Target: CoA-binding domain-containing protein from Pichia, possibly a single domain of it.

Target sequence: MFFAPGRKYAVLGASTNRGKFGNKILRWYINHKLPVKPINPSAEEVEGVKAYPTLNKYIEDLSISDEPIGVSVVTPPQVSFEMFKEVLEKRNADKIASIWFQPGSFDSKVVKYVIEKLGVSKDSVISNNDCILVSGEGKLRDEI

Starting minibinder: QSEEDIERLYRRFRRMLDRFNEHFEYLYRRDNERSDEEWDRAQDRLAKRLDQFLRKLRRLLEGDDAEFFFFGEEEDEDEDEDEEELRRRR

Predicted complex (target, then binder):
Amino acid sequence: MFFAPGRKYAVLGASTNRGKFGNKILRWYINHKLPVKPINPSAEEVEGVKAYPTLNKYIEDLSISDEPIGVSVVTPPQVSFEMFKEVLEKRNADKIASIWFQPGSFDSKVVKYVIEKLGVSKDSVISNNDCILVSGEGKLRDEI
Amino acid sequence: QSEEDIERLYRRFRRMLDRFNEHFEYLYRRDNERSDEEWDRAQDRLAKRLDQFLRKLRRLLEGDDAEFFFFGEEEDEDEDEDEEELRRRR
Repeated sequence: MFFAPGRKYAVLGASTNRGKFGNKILRWYINHKLPVKPINPSAEEVEGVKAYPTLNKYIEDLSISDEPIGVSVVTPPQVSFEMFKEVLEKRNADKIASIWFQPGSFDSKVVKYVIEKLGVSKDSVISNNDCILVSGEGKLRDEI
Repeated sequence: QSEEDIERLYRRFRRMLDRFNEHFEYLYRRDNERSDEEWDRAQDRLAKRLDQFLRKLRRLLEGDDAEFFFFGEEEDEDEDEDEEELRRRR
């Protein structure tokens, strides 16, 4: 399951440009009233939400009571692989509950890595070219 | 039937996604030829087609827009042009 009650989310590759896919995905979360943070290496905020330069920086701000997060990925596969490698290196693997790779944002290497090394359940990883902007609302309804 | 029109719209969109996925896989597997700029351009084209799809879907869900959908000539030409451009990048 990608969604869960009370889960917080991140958009890896959230752009400040409203025409970009990552911005549209961030706005999808905001419009559906889901707690979300943009992950962007240089922006201080995106769409009025505080941005973090890495997943680890966001994870470090989570409270003790926060559940592990869901991550929507909108970055080239090499970029996402390095980001998840950094999560593992900082011993934050248990803070990632689910991953939704958007179209073009995954390859077999990164998908295998997040399942086998990061330890995310196969059933909580989406890598089938489903787009959250198309099927996300139905999945949200079905899983919550 | 509007249900048939909606299903046809989803099938066309799925085919378009499959074509973009093939291009993304090409970009990844050709490290010497791949750049973040090429990935960004492909993502930009996908974002535009997604906007077009969602607008058409909304119109079909709110009303009887089947005729407008079938007369969306620009989208068909764009799909052909996108496929042609993606082929040239291989």

All structures and binding effects below are model predictions, and none is an experimental result.

## Step 1: Q43Y

Q43Y, in binder helix 2, scored below the starting design. Q43 had donated a hydrogen bond to the backbone of target P103. With tyrosine, the model could not place the binder reliably, so no new contacts could be assigned. A rigid ring may have been too bulky for a site that suited a slim polar side chain.

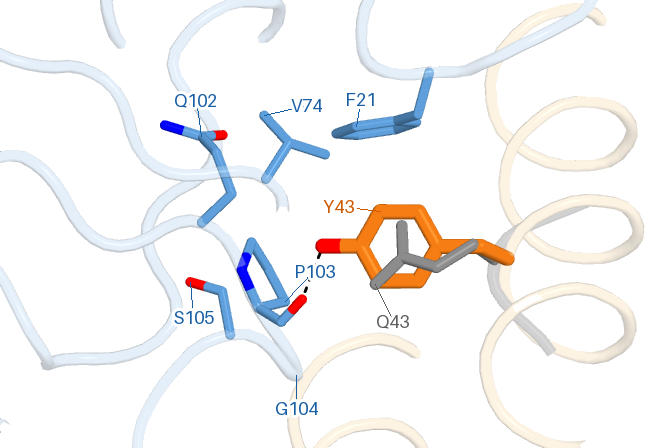
Q43Y near target F21, V74 and Q102 to S105, with the old side chain in gray, the new one in orange and target residues in blue. These views use one predicted model apiece and draw its polar contacts as dashes; the text counts only contacts that most of the models share.

## Step 2: W39L

The predicted effect of W39L, in helix 2, was strongly negative. The tryptophan had lain against target loop residues V74, T75 and P76 and hydrogen-bonded to the backbone of G104. The leucine variant had no dependable binding geometry. Leucine lacks both the broad ring and its NH donor, so the mutation probably removed an anchor.

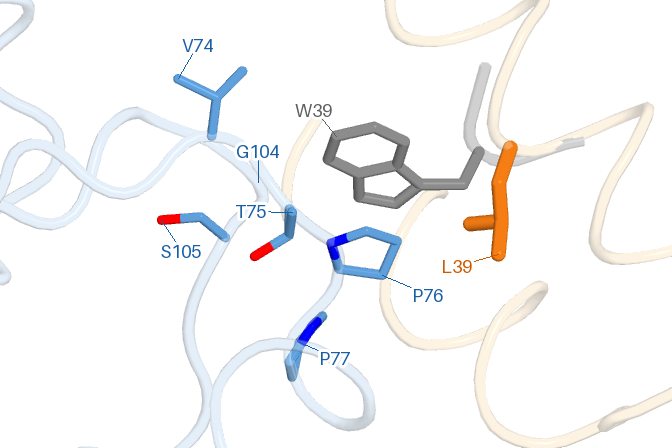
W39L with target V74 to P77, G104 and S105.

## Step 3: D44N

D44N, also in helix 2, lowered predicted affinity. D44 had rested against target K20 and formed a salt bridge with it, whereas the neutral amide made only a hydrogen bond. Binder D40 picked up a salt bridge to K20, but this apparently did not compensate for losing the charge at position 44.

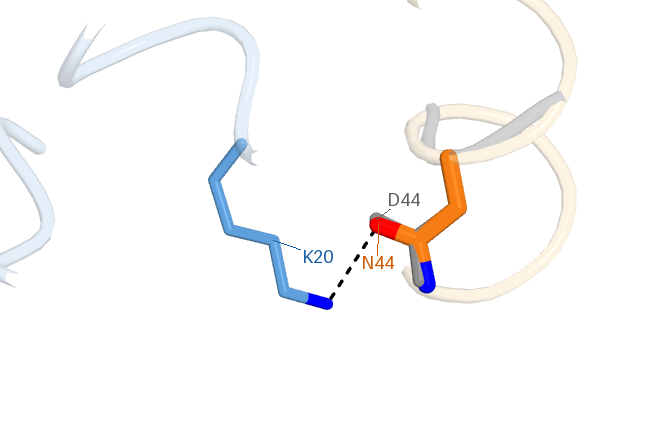
D44N with target K20.

## Step 4: R14D and Y28R

Together, the helix 1 mutations R14D and Y28R were disfavored by the calculation. R14 had formed a salt bridge with target D130, while aspartate, sharing that partner's charge, held no lasting contact. R28 kept the tyrosine's contact with target P77, reached D107 and hydrogen-bonded to the backbone of F106.

Elsewhere, binder A47 met target F21 and binder D51 settled against target K24, while binder W39 lost target V74. The charge reversal was a plausible cause of the decline, but the two effects could not be separated.

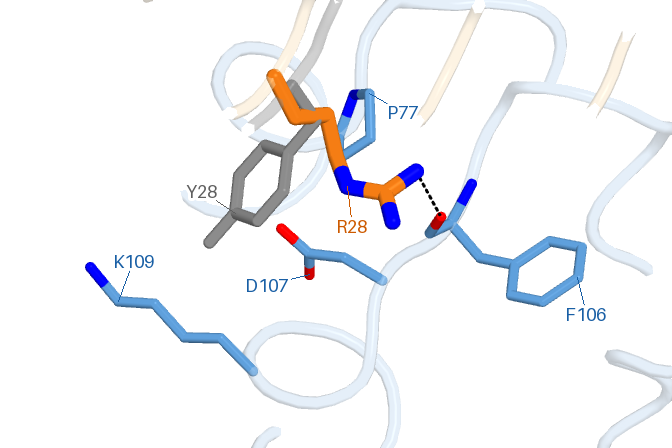
Y28R with target P77, F106, D107 and K109.

## Step 5: L54A

With L54A in helix 2, the modelled interaction got weaker. L54 had only grazed target L133, and alanine made no persistent contact. Binder L50 lost its own contact with L133 too, suggesting that the leucine at 54 supported the neighboring hydrophobic packing. The starting design remained the current lead.

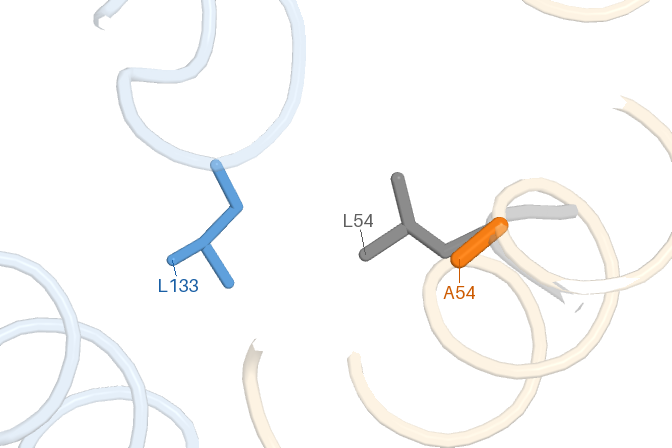
L54A with target L133.

## Step 6: F24L

F24L, in helix 1, left predicted affinity essentially unchanged. Phenylalanine had covered target P103 and G104, while leucine reached only G104. A smaller hydrophobic side chain seemed adequate against this loop, but it offered no advantage and F24 was kept.

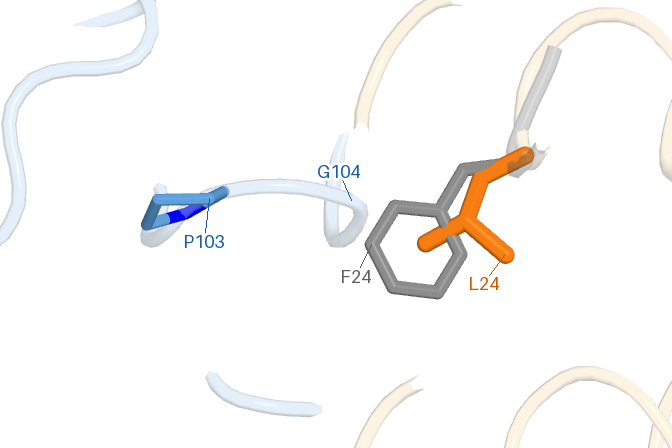
F24L with target P103 and G104.

## Step 7: L50I

L50I, in helix 2, scored above the current lead. Isoleucine touched the same hydrophobic target residues as leucine: F21, C131 and L133. The differences lay around it, where binder A47 gained target F21, binder L54 settled onto target L133 and V134, and binder Y10 lost V134. Branching closer to the backbone may have seated the helix more snugly on this patch. The variant became the current lead.

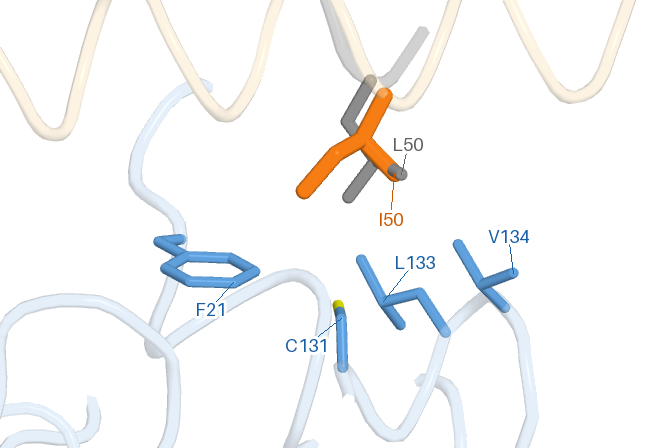
L50I with target F21, C131, L133 and V134.

## Step 8: L86K

The calculation was indifferent to L86K, in helix 4. Neither leucine nor lysine engaged the target consistently, which probably explained why adding a charge mattered so little. The mutation was not retained.

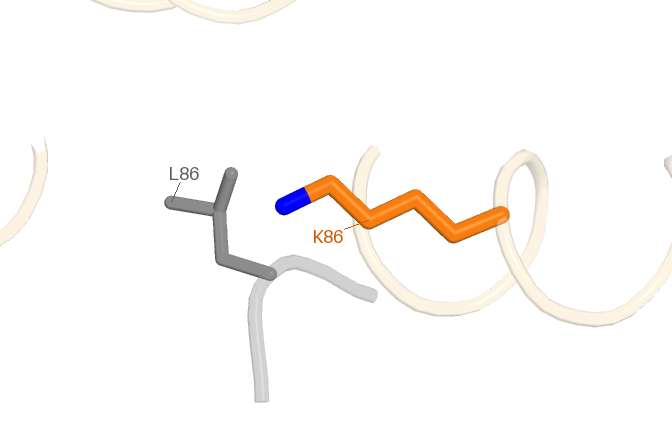
L86K, with the old binder laid onto the new pose and no target residue near enough to draw.

## Step 9: L17M and Y28L

Combining L17M and Y28L in helix 1 had a positive predicted effect. In the current lead, L17 only brushed target N129, whereas methionine lay against P103, a contact that leucine had made in the starting design. L28 preserved the tyrosine's contact with target P77. Binder L46 also gained target F21, and binder W39 lost target V74.

Flexible methionine may have reached the proline more easily, and leucine seemed sufficient to cover P77. Neither could be credited alone, and both were carried forward.

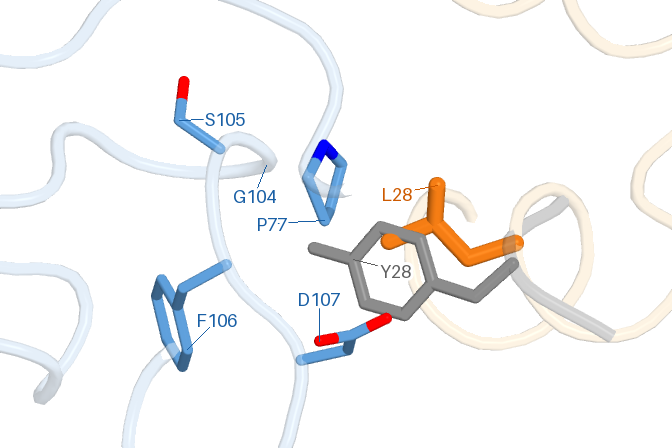
Y28L with target P77 and G104 to D107.

## Step 10: F53Y and L54F

Predicted affinity was lower with F53Y and L54F, adjacent mutations in helix 2. F53 had leaned on target V134, but Y53 kept no stable contact. F54 touched target L133 and V134, where leucine in the current lead touched only L133. Meanwhile, binder I50 lost target C131. The larger ring at 54 may have displaced its neighbors, although this pair alone could not establish that.

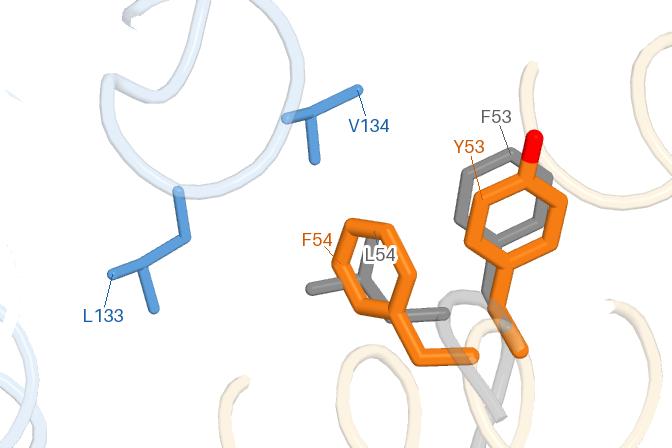
L54F and F53Y with target L133 and V134.

## Step 11: N21D

N21D, in helix 1, scored about level with the current lead. Like asparagine, aspartate sat against target N129 and hydrogen-bonded to it. The two have similar shapes and both accept hydrogen bonds, so the charge apparently added little beside a neutral partner. N21 stayed.

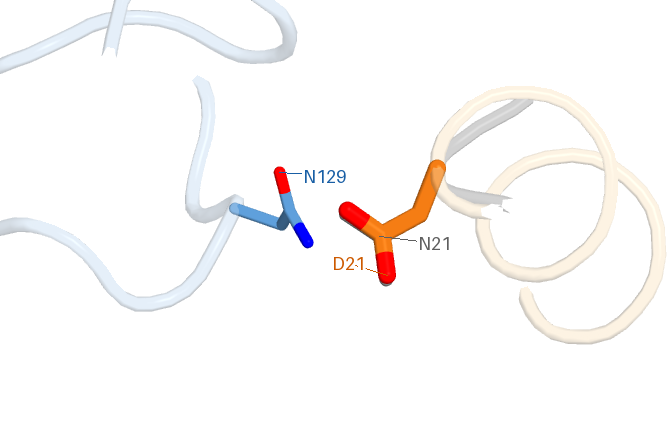
N21D with target N129.

## Step 12: F53Y

On its own, F53Y had a neutral predicted effect and was not adopted. Tyrosine maintained the ring's contact with target V134, although binder N21 lost its hydrogen bond to target N129. Since the hydroxyl was tolerated here, the decline in step 10 more likely came from L54F or from having both mutations together.

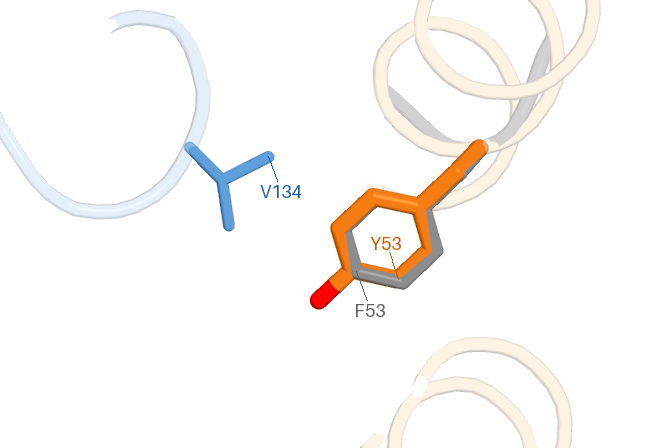
F53Y with target V134.

## Step 13: F24R and L46Q

The pairing of F24R in helix 1 with L46Q in helix 2 was heavily disfavored by the calculation. F24 had covered target P103 and G104, and L46 had contacted target F21 and P103. The variant's position on the target was too uncertain to interpret. Putting charged and polar groups in place of hydrophobic ones around P103 probably disrupted the packing, but the share of each mutation was unknown.

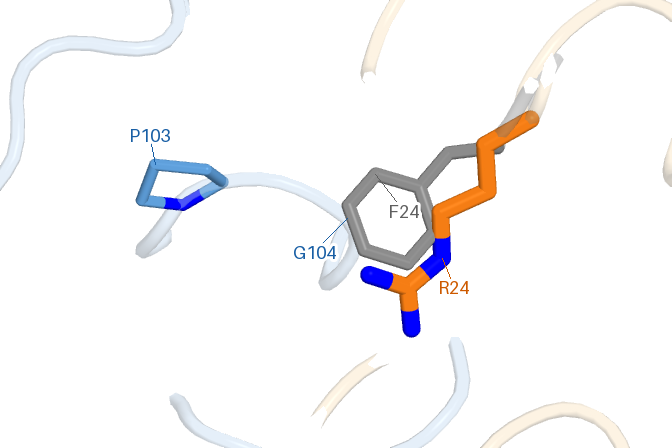
F24R with target P103 and G104.

## Step 14: L46M

The modelled interaction got stronger with L46M, in helix 2. Methionine retained leucine's contacts with target F21 and P103. Around it, binder M17 gained a backbone hydrogen bond to target N129, while binder N21 lost its hydrogen bond to that residue. Binder Q43 switched its hydrogen bond from the backbone of target P103 to that of V74.

An unbranched, flexible side chain may have fitted better between the two target rings and let nearby groups adjust. This variant became the current lead.

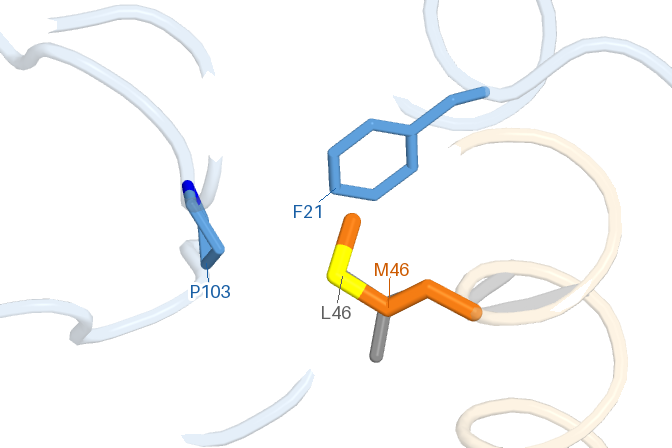
L46M with target F21 and P103.

## Step 15: F68I

F68I, in helix 3, made no appreciable difference to predicted affinity. Neither the ring nor the isoleucine stayed in contact with the target, consistent with a position outside the interface. The current lead kept F68.

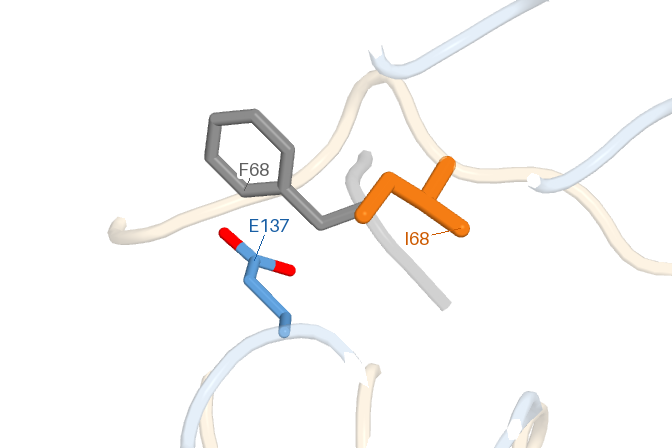
F68I with target E137, the old binder laid onto the new pose.

## Step 16: R49Q

The calculation neither favored nor disfavored R49Q, in helix 2. Although next to I50 in sequence, position 49 had no regular target partner as arginine or glutamine. Its charge seemed dispensable, and the mutation was not carried forward.

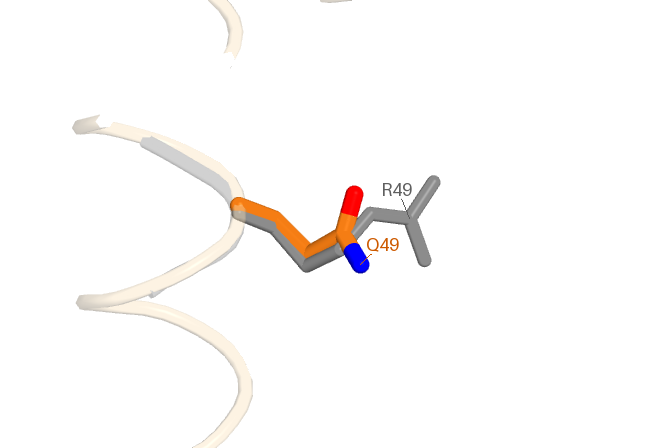
R49Q, with no target residue close enough to draw.

## Step 17: Y10W and E83F

With Y10W in helix 1 and E83F in helix 4, the modelled interaction was about as strong as before. Tryptophan reached target V134, which Y10 no longer touched in the current lead, while position 83 had no sustained contact in either form. The added contact brought no evident net benefit, and neither mutation was kept.

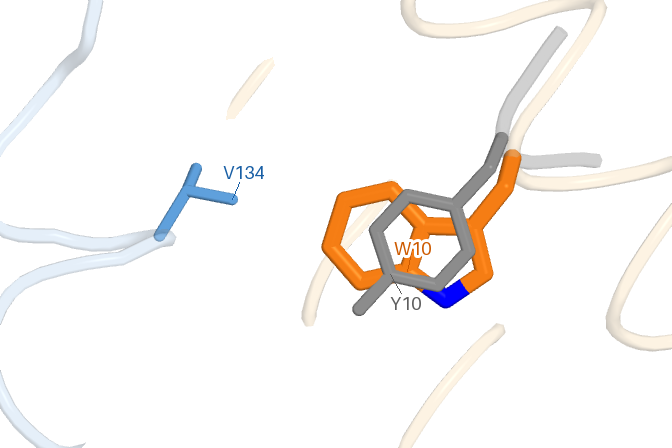
Y10W with target V134.

## The final design

The best design was the one from step 14, carrying L17M, Y28L, L46M and L50I. It scored far above the starting design in predicted binding, and its interface was modelled with confidence.

Final sequence: QSEEDIERLYRRFRRMMDRFNEHFEYLLRRDNERSDEEWDRAQDRMAKRIDQFLRKLRRLLEGDDAEFFFFGEEEDEDEDEDEEELRRRR

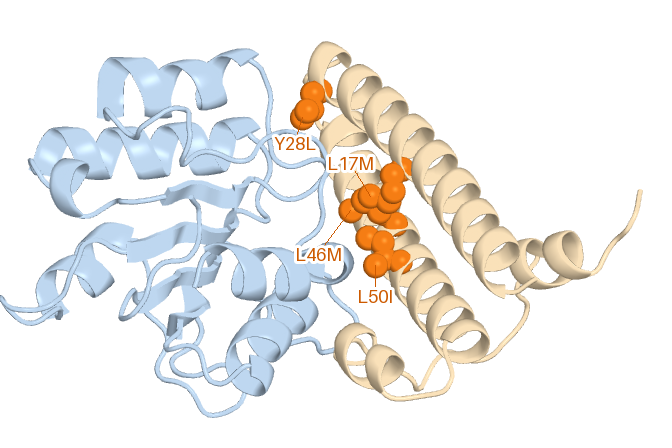
The final complex, with the target in pale blue, the binder in pale orange and side chains that differ from the start as orange spheres.

## What the target wants

The predictions favored a hydrophobic center built from binder helices 1 and 2. Methionine was preferred to leucine at 46, against target F21 and P103, and isoleucine to leucine at 50, against target F21, C131 and L133. Position 54, beside target L133 and V134, did best as leucine: alanine was disfavored, as was phenylalanine when paired with Y53. Position 53 accepted either phenylalanine or tyrosine against target V134, which binder F13 also contacted.

Along the target's proline-containing loops, the predictions favored W39 for its broad ring and hydrogen bond to target G104, and glutamine over tyrosine at 43. M17 against target P103 and L28 against target P77 were favored as a pair. Position 24 tolerated phenylalanine or leucine, and position 21 asparagine or aspartate.

Among the charged contacts, the calculation favored an acidic residue at 44 facing target K20. Binder D51 similarly paired with target K24, though it was never varied. The changes most strongly disfavored were replacing W39 with leucine and making positions 24 and 46 polar together. Reversing the charge of R14 was also suspect, though tested only alongside Y28R. Mutations away from the interface, at 49, 68, 83 and 86, brought no predicted gain.